Student: The target is methylated-DNA--protein-cysteine methyltransferase from Oceanobacillus: MDRNVDVIYFSSLKSNGECMILAATEKGLCWAGGFNETEEDMKTWLLKQNPDQSFERNEEKLQFYKRAFENYFSGEKKMLDVPLDLKGTAFQLAVWEALQHIPYGETRTYSEIAEAIGNPKSIRAVGTAIGRNPVLIAVPCHRVIQKNGTLGGFRAGLTLKKSLLQLEGA

The starting antibody Fv, with heavy (HC) and light (LC) chains each numbered sequentially, is: VH: EVQLQQSGPELVKPGASVKISCKASGYSFKKYSMNWVKQSPEKSLEWIGEMFPILNVTTYNQNFKAKATLTVDQSSSTAYMQLKSLTSEDSAVYYCARDYEDDEGGSFSTFDVWGTGTTVTVSS VL: DIQMTQSPASLSASVGATVTITCRTSENPYKQMAWYQQRQGKSPQLLVYAASNLADGVPSRFSGSGSGTQYSLKINSLQSEDVARYYCQHARLFGATFGGGTQLEIK

This is the structural model for those sequences.
């Protein structure tokens, strides 16, 4: 019988007294949660995508990603440049790719993201795709704000969104 | 019951420093940012700065960058503001204030809970 | 820099009256305007956030309104306990600018 090669490895990162869950396949990071999201939240999310998904806690497989996030939170590195393994519709993948092009310390509006993917009428659908970002921070949805300057949504809470923007000098 | 209890009044000499405390209770300290506001004897209000305990980052009103330093002790849920190089113009009531977090992301820098206030008097 | 014009600076009215305090701001806050009440010797208390939402426990005789660069706080059926100083606040993502305040008295 074939072995399951679709294992998702995960570990918890402790930062400033908070805990965040990181998960990766052999191809790259596939989940990064907010500080109030648990291992169960991560599994619930990913099982909705693939009900047959298996998981393994693995510190060694996650060590590279955890160090990258630690360096980001300390302000030591201005880039969180790690391999990603994103799964979604073609529209979602286009939006998430556009987010990755927003420089550290800069923001864009939802309409600017819609324009960047070549679909300027799709602002509401862009907002929905941004809200379904599975990999917080590394796919920098926190860098998208509304045209009027309000934050919009953020899956991990608006205080964290504001503090990430402050960390980046935006 | 959400409360912000501030340290008591301070009488200090010009040139000295003072450190004001603000002890939070009744809520998750890290979930909210903490703000500081100066109320002058003329009753004007000035925003001093904001501390985000969740990432230990701050932002300051430019007018207060050389005057104030904001810190937190997360284990005791206490915010601090240090004021340095005090002059008579620093005599005021200082408030800590919790920033309201709207579940739908529609509000900013709106202070739903205020501390008890700390009067600082700088003597000549 | 945000410029805030709060008017009137002082106001005297009878119990039962309706009063209105206004704030005009140099930049559109997109309804990110708050109102605070400060009774003598007390800390400020939030009355209204996001221009028109009443904070918990605030009597329904208070209301906020406005759009663009002009916002108002209205007090219907003025009560003696409403004697206080009132402030509007232009809220930003980072920071706040307060109006000069309005002292309300009962005549």
């Amino acid at each position: 019988m074939d072995r399951n090669v679709d294992v998702i490895y995960f570990s918890s990162l402790k930062s400033n007294g908070e805990c965040m869950i990181l998960a990766a396949t052999e191809k790259g990071l596939c989940w990064a949660g907010g500080f109030n999201e648990t291992e169960e939240d991560m599994k619930t999310w990913l099982l909705k995508q693939n009900p047959d998904q298996s998981f393994e806690r693995n510190e060694e497989k996650l060590q590279f990603y955890k160090r990258a996030f630690e360096n980001y939170f300390s302000g030591e590195k201005k880039m969180l440049d790690v391999p990603l393994d994103l799964k979604g519709t073609a529209f979602q993948l286009a939006v998430w790719e556009a987010l990755q092009h927003i420089p550290y310390g800069e923001t864009r509006t939802y309409s600017e993201i819609a324009e960047a993917i070549g679909n300027p009428k799709s602002i509401r659908a862009v907002g929905t795709a941004i809200g379904r970002n599975p990999v917080l921070i590394a796919v920098p949805c926190h860098r998208v704000i509304q045209k009027n300057g309000t934050l919009g949504g953020f899956r991990a809470g608006l205080t964290l969104k504001k503090s990430l923007l402050q960390l980046e000098g935006a | 019951e959400v409360q912000l209890q501030q340290s008591g009044p301070e009488l200090v000499k010009p040139g000295a420093s003072v450190k004001i405390s603000c002890k939070a209770s009744g809520y998750s300290f890290k979930k909210y940012s903490m703000n500081w506001v100066k109320q002058s004897p003329e009753k004007s209000l000035e925003w001093i700065g904001e501390m985000f305990p969740i990432l230990n980052v701050t932002t300051y009103n430019q007018n207060f960058k050389a005057k104030a330093t904001l810190t937190v002790d997360q284990s005791s849920s206490t915010a601090y503001m240090q004021l340095k190089s005090l002059t008579s113009e620093d005599s005021a009531v200082y408030y800590c204030a919790r920033d309201y977090e709207d579940d739908e992301g529609g509000s900013f820098s709106t202070f739903d809970v205020w501390g008890t206030g700390t009067t600082v008097t700088v003597s000549s | 820099d945000i410029q805030m014009t709060q008017s009137p600076a002082s106001l005297s009215a009878s119990v039962g009256a309706t009063v209105t305090i206004t704030c005009r701001t140099s930049e559109n806050p997109y309804k990110q305007m708050a109102w605070y009440q400060q009774r003598q010797g007390k800390s400020p208390q939030l009355l209204v956030y996001a221009a028109s939402n009443l904070a918990d426990g605030v009597p329904s005789r208070f209301s906020g309104s406005g759009s663009g660069t002009q916002y108002s706080l209205k007090i219907n059926s003025l009560q003696s306990e409403d004697v206080a100083r009132y402030y509007c606040q232009h809220a930003r993502l980072f920071g706040a600018t307060f109006g000069g305040g309005t002292q309300l008295e009962i005549k």

Tutor: All structures and binding effects here are computed predictions, not laboratory measurements.

Student: What does the first step, HC D102E, do?

Tutor: By the model, binding is about as likely as before. Either acidic side chain only grazes target L158, so the extra length seems to add nothing. The starting sequence remains the working design.

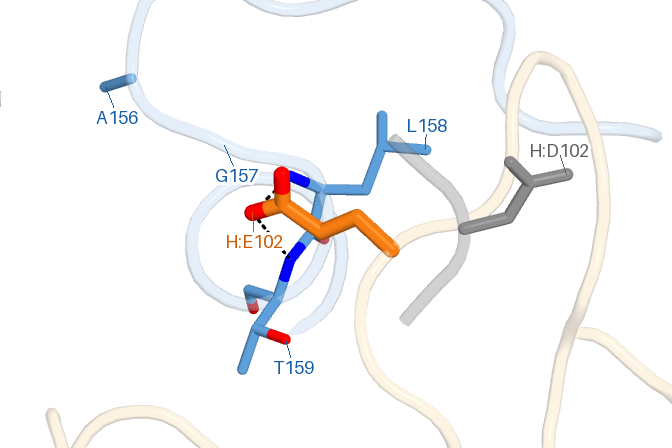
HC D102E near target L158 and T159, with the old side chain gray, the new one orange and target residues blue. Dashes in these pictures mark polar contacts in a single prediction; the text follows the consensus of the predictions, so the two can differ.

Student: What about HC S33V?

Tutor: The model makes it far less likely to bind. The serine lies just against target T159, and with valine the complex cannot be placed reliably. A branched, nonpolar group may not fit there, so serine stays.

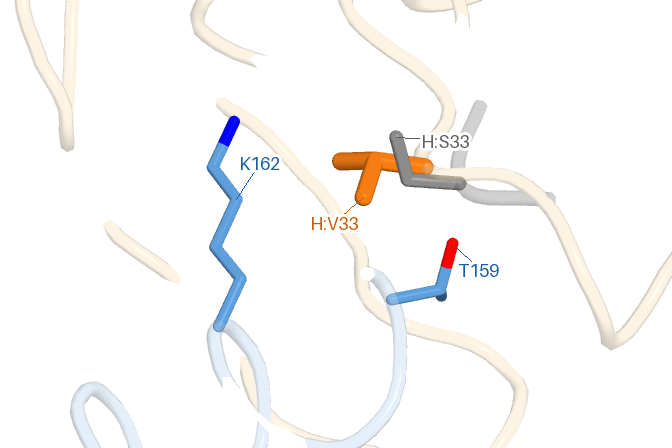
HC S33V beside target T159 and K162.

Student: And LC Y30K?

Tutor: Predicted binding becomes far more likely, and this is now the working design. Tyrosine and lysine both rest against target N148 from the first LC loop, so the contacts leave the gain unexplained.

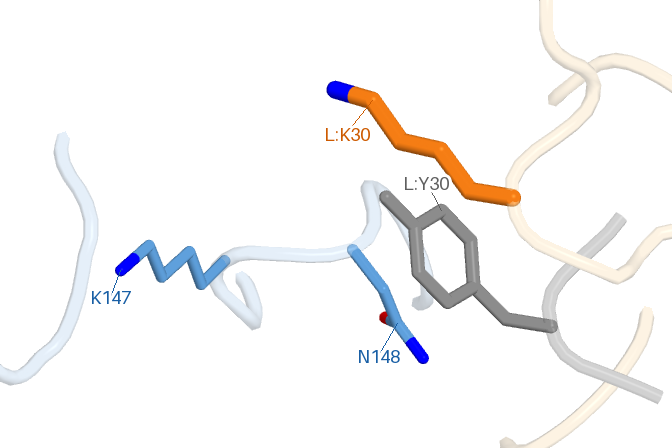
LC Y30K with target K147 and N148.

Student: How does HC K30T/F52L fare?

Tutor: It is more likely to bind, by the model, and both replacements carry forward. HC K30 has a salt bridge to target E18 and a hydrogen bond to the target's N16 backbone; threonine simply hydrogen-bonds to E18. At HC 52, the smaller leucine still lies against target K162 and S163 but leaves Q166. HC P53 also loses its backbone bond to target N16. Neither replacement can be credited alone.

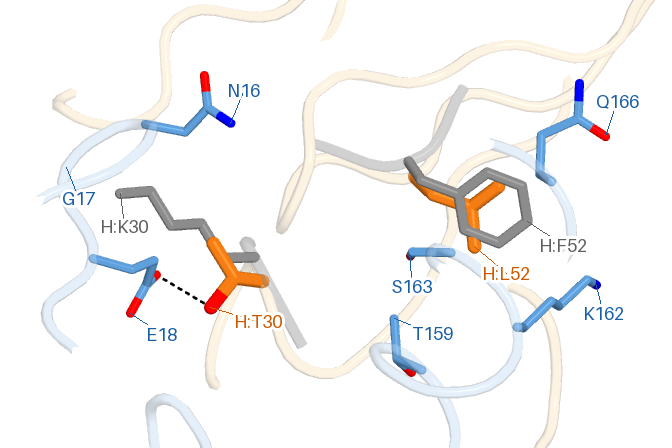
HC K30T/F52L among target N16, E18, K162, S163 and Q166.

Student: What happens with HC G106A/F108W plus LC L93W/F94V?

Tutor: Binding is much less likely in the model, so none is kept. HC 106 still skims target T150, while HC 108 trades target G149 and T150 for a backbone bond to K162. LC 93 exchanges target K162 for L165, and the shortened LC 94 retains only target Q166. HC T58 and LC K30 lose contacts too, suggesting that the new shapes shift the whole fit.

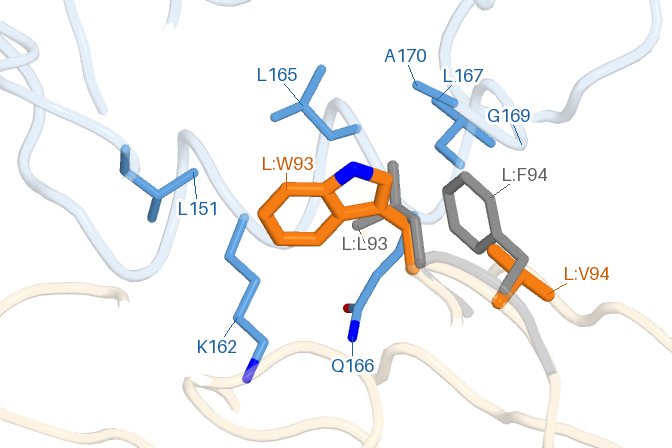
LC L93W/F94V near target L151, K162, L165 and Q166, with the old binder laid onto the new pose.

Student: And HC L52E?

Tutor: The predicted chance of binding falls sharply. Leucine sits against target K162 and S163, whereas glutamate yields no dependable arrangement. An acid near lysine can look attractive, but burying its charge probably costs too much. Leucine stays.

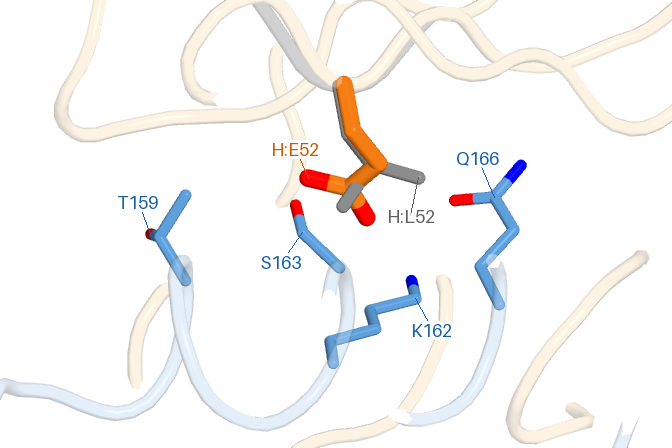
HC L52E beside target K162 and S163.

Student: What comes of HC V57Q/E104T?

Tutor: This pair is less likely to bind, by the model, and is dropped. Valine spans S163, Q166 and L167 on the target helix, while glutamine keeps only L167. HC 104 also loses its faint touch on target G152 and L158. Reduced packing may be the cause, though the two effects cannot be separated.

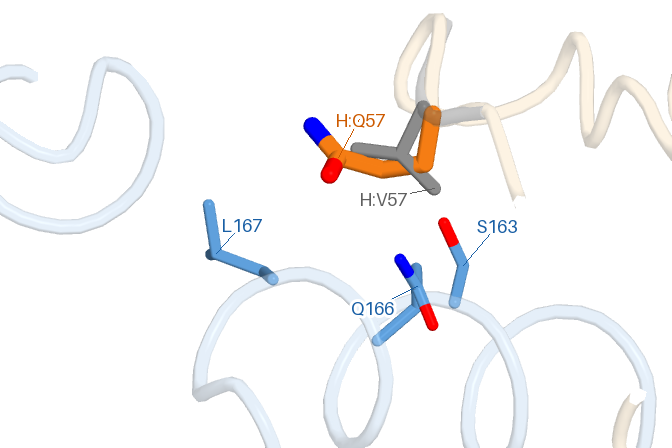
HC V57Q with target S163, Q166 and L167.

Student: What about HC Y32H/Y100F/E101L/S109T?

Tutor: The model finds it more likely to bind, and all four join the working design. HC 109 goes from brushing target K162 to hydrogen-bonding with it, although HC D99 loses its salt bridge to that lysine. HC 32 still grazes target T159, HC 101 moves its light touch from target L151 and L158 to T159, and HC 100 has no lasting contact either way. HC P53 regains its bond to target N16. The new bonds may help, but the gain belongs to the group.

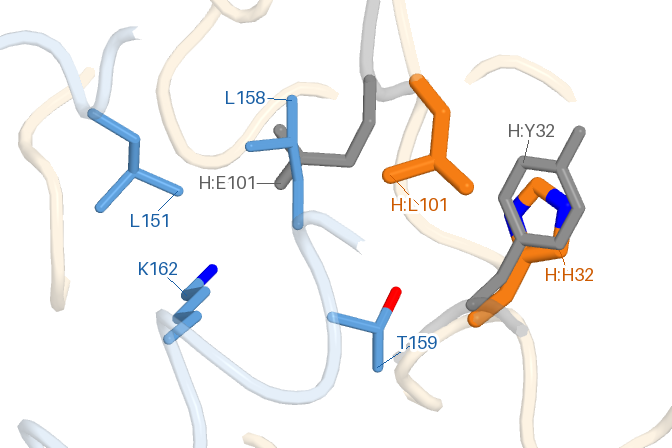
HC Y32H/E101L near target L151, L158, T159 and K162.

Student: And HC L55D/T58W/T59M with LC F94W?

Tutor: That is far less likely to bind, by the model, which cannot settle on a complex. In the working design, HC L55 nestles among target F35, F73, L160, S163 and L164, HC T58 and T59 hydrogen-bond to target Q166, and LC F94 covers target K162, L165 and Q166. A charge in the leucine's greasy pocket is a plausible culprit, but it is not isolated. The set is discarded.

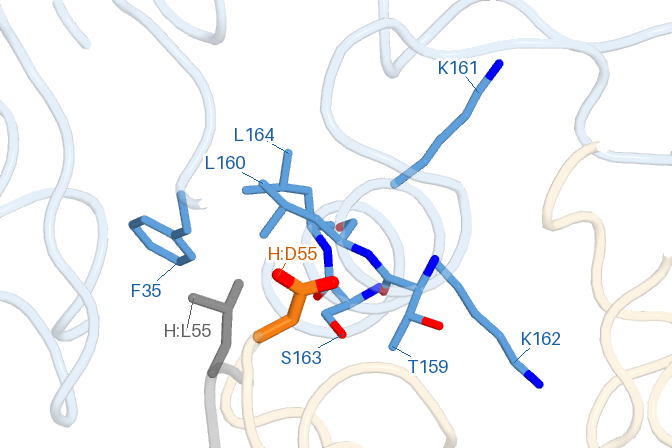
HC L55D near target F35, L160 and L164, with the variant laid onto the earlier design's pose.

Student: How does HC E50G/P53L with LC L93I/F94L turn out?

Tutor: Modelled binding becomes much less likely, leaving the working design unchanged. HC 50 gives up its salt bridge to target K162, and HC 53 its backbone bond to target N16. LC 93 slides from target L151 and K162 to L165, Q166 and A170, while LC 94 holds only target Q166. HC L52 leaves target K162 as well, so dismantling the cradle around that lysine may explain the loss.

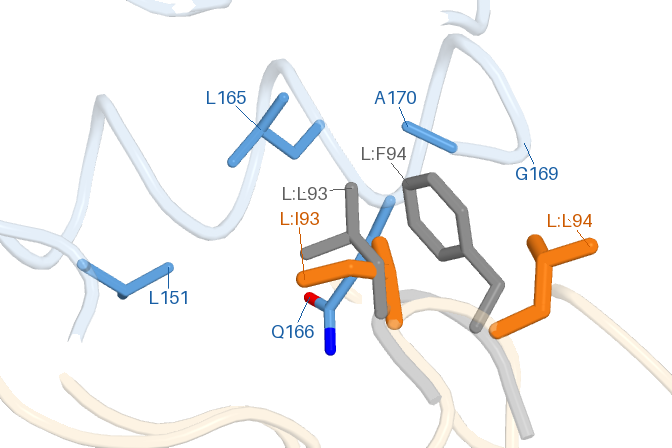
LC L93I/F94L near target L165, Q166 and A170, with the old binder laid onto the new pose.

Student: What does HC I54V/T58W do?

Tutor: It leaves the predicted likelihood of binding essentially level, and is not adopted. Valine keeps target F35 and L160 and adds E18, but loses T159 and the backbone bond to N16. HC 58 still bonds to target Q166 through its backbone, which may be why such a different side chain is tolerated.

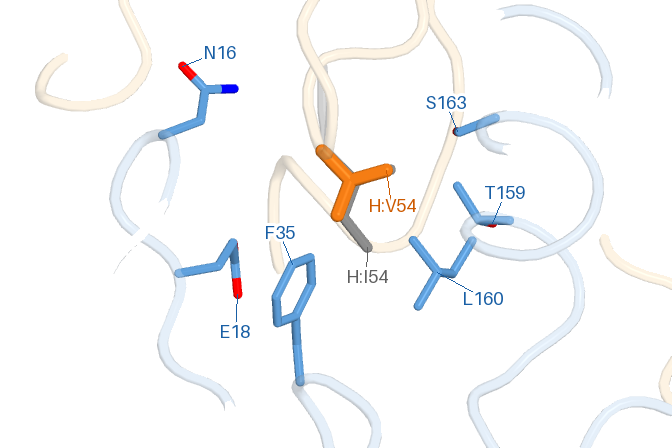
HC I54V among target N16, E18, F35 and L160.

Student: And HC I54Y/L55D?

Tutor: By the model, this variant is far less likely to bind, and it is set aside. The original residues share the hydrophobic patch around target F35 and L160; with the replacements, no trustworthy placement emerges. Both variants containing HC L55D behave this way, which points to the charge, although tyrosine's bulk could contribute.

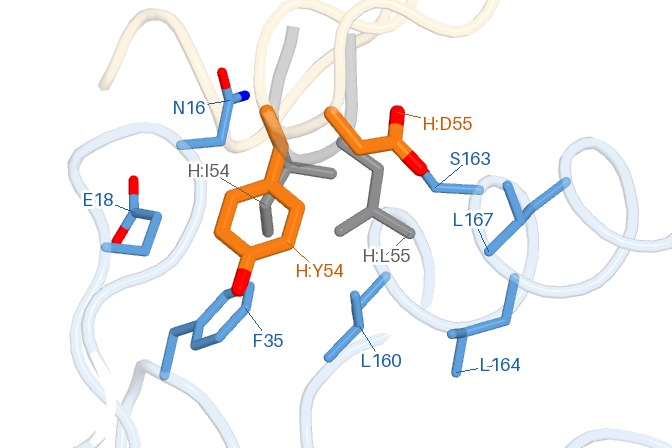
HC I54Y/L55D near target F35, L160 and L164, with the variant laid onto the earlier design's pose.

Student: What follows from HC L52Q/L101P?

Tutor: A large drop in the computed likelihood of binding, so both leucines stay. Glutamine hydrogen-bonds to target S163 but no longer lies against K162, and proline loses the slight contact with target T159. The new bond may be poor payment for nonpolar packing, or proline may distort the third HC loop.

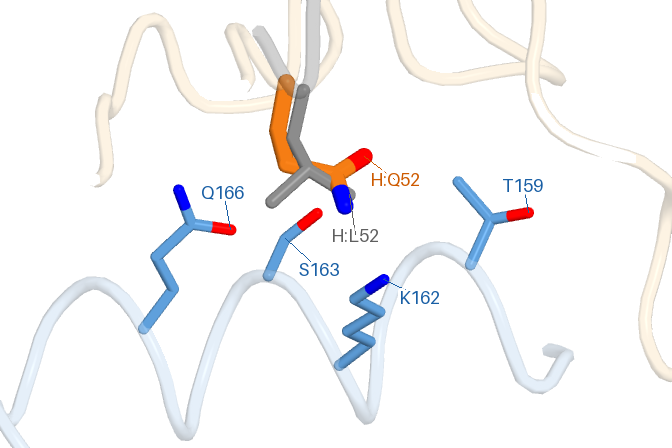
HC L52Q beside target K162 and S163.

Student: And HC K31Y/I54S/N56L with LC Q32E?

Tutor: The model rates it much less likely to bind, and nothing carries forward. HC 31 keeps its backbone bond to target T159, LC 32 still skims target T150, and HC 56 settles more fully against target N16. Serine at HC 54 bonds to target S163 but abandons F35, T159 and L160, and both HC 53 and 54 lose their bonds to target N16. Uncovering the hydrophobic patch is a reasonable, unproven explanation.

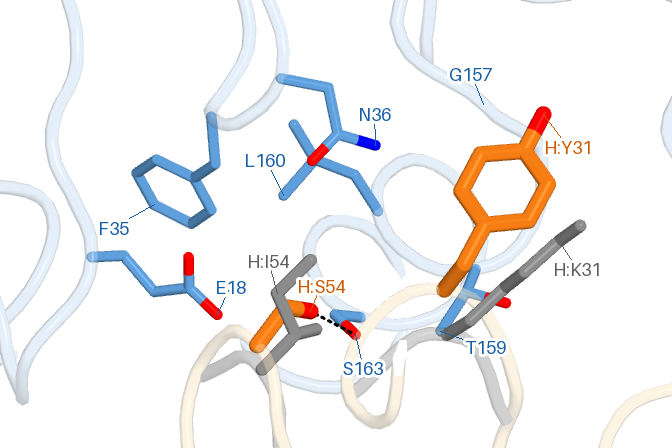
HC K31Y/I54S near target F35, T159, L160 and S163.

Student: Which design comes out best overall?

Tutor: The one carrying LC Y30K and HC K30T/Y32H/F52L/Y100F/E101L/S109T. By the model, it is far more likely to bind than the start, and its interface is confidently predicted.

Its sequence is: VH: EVQLQQSGPELVKPGASVKISCKASGYSFTKHSMNWVKQSPEKSLEWIGEMLPILNVTTYNQNFKAKATLTVDQSSSTAYMQLKSLTSEDSAVYYCARDFLDDEGGSFTTFDVWGTGTTVTVSS VL: DIQMTQSPASLSASVGATVTITCRTSENPKKQMAWYQQRQGKSPQLLVYAASNLADGVPSRFSGSGSGTQYSLKINSLQSEDVARYYCQHARLFGATFGGGTQLEIK

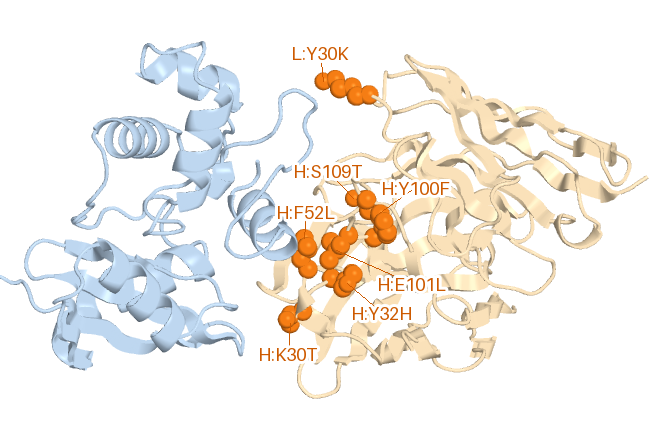
The final complex, with the target pale blue, the binder pale orange and side chains that differ from the start as orange spheres.

Student: What does this target want from a binder?

Tutor: The predictions favor nonpolar side chains on the patch around target F35 and L160: leucine at HC 55 and isoleucine or valine at HC 54, with HC V57 further along the target helix. They favor surrounding target K162 with an acid at HC 50, a hydrogen-bonding threonine at HC 109, and hydrophobic HC L52, LC L93 and LC F94. Hydrogen bonds from HC 58 and 59 hold target Q166. Lysine at LC 30, beside target N148, is the only replacement shown to raise predicted binding on its own.

The predictions disfavor valine at HC 33 and glutamate at HC 52. Less directly, since the evidence comes from combined replacements, they argue against polar side chains at HC 52, 54, 55 and 57, and against reshaping LC 93 and 94 together.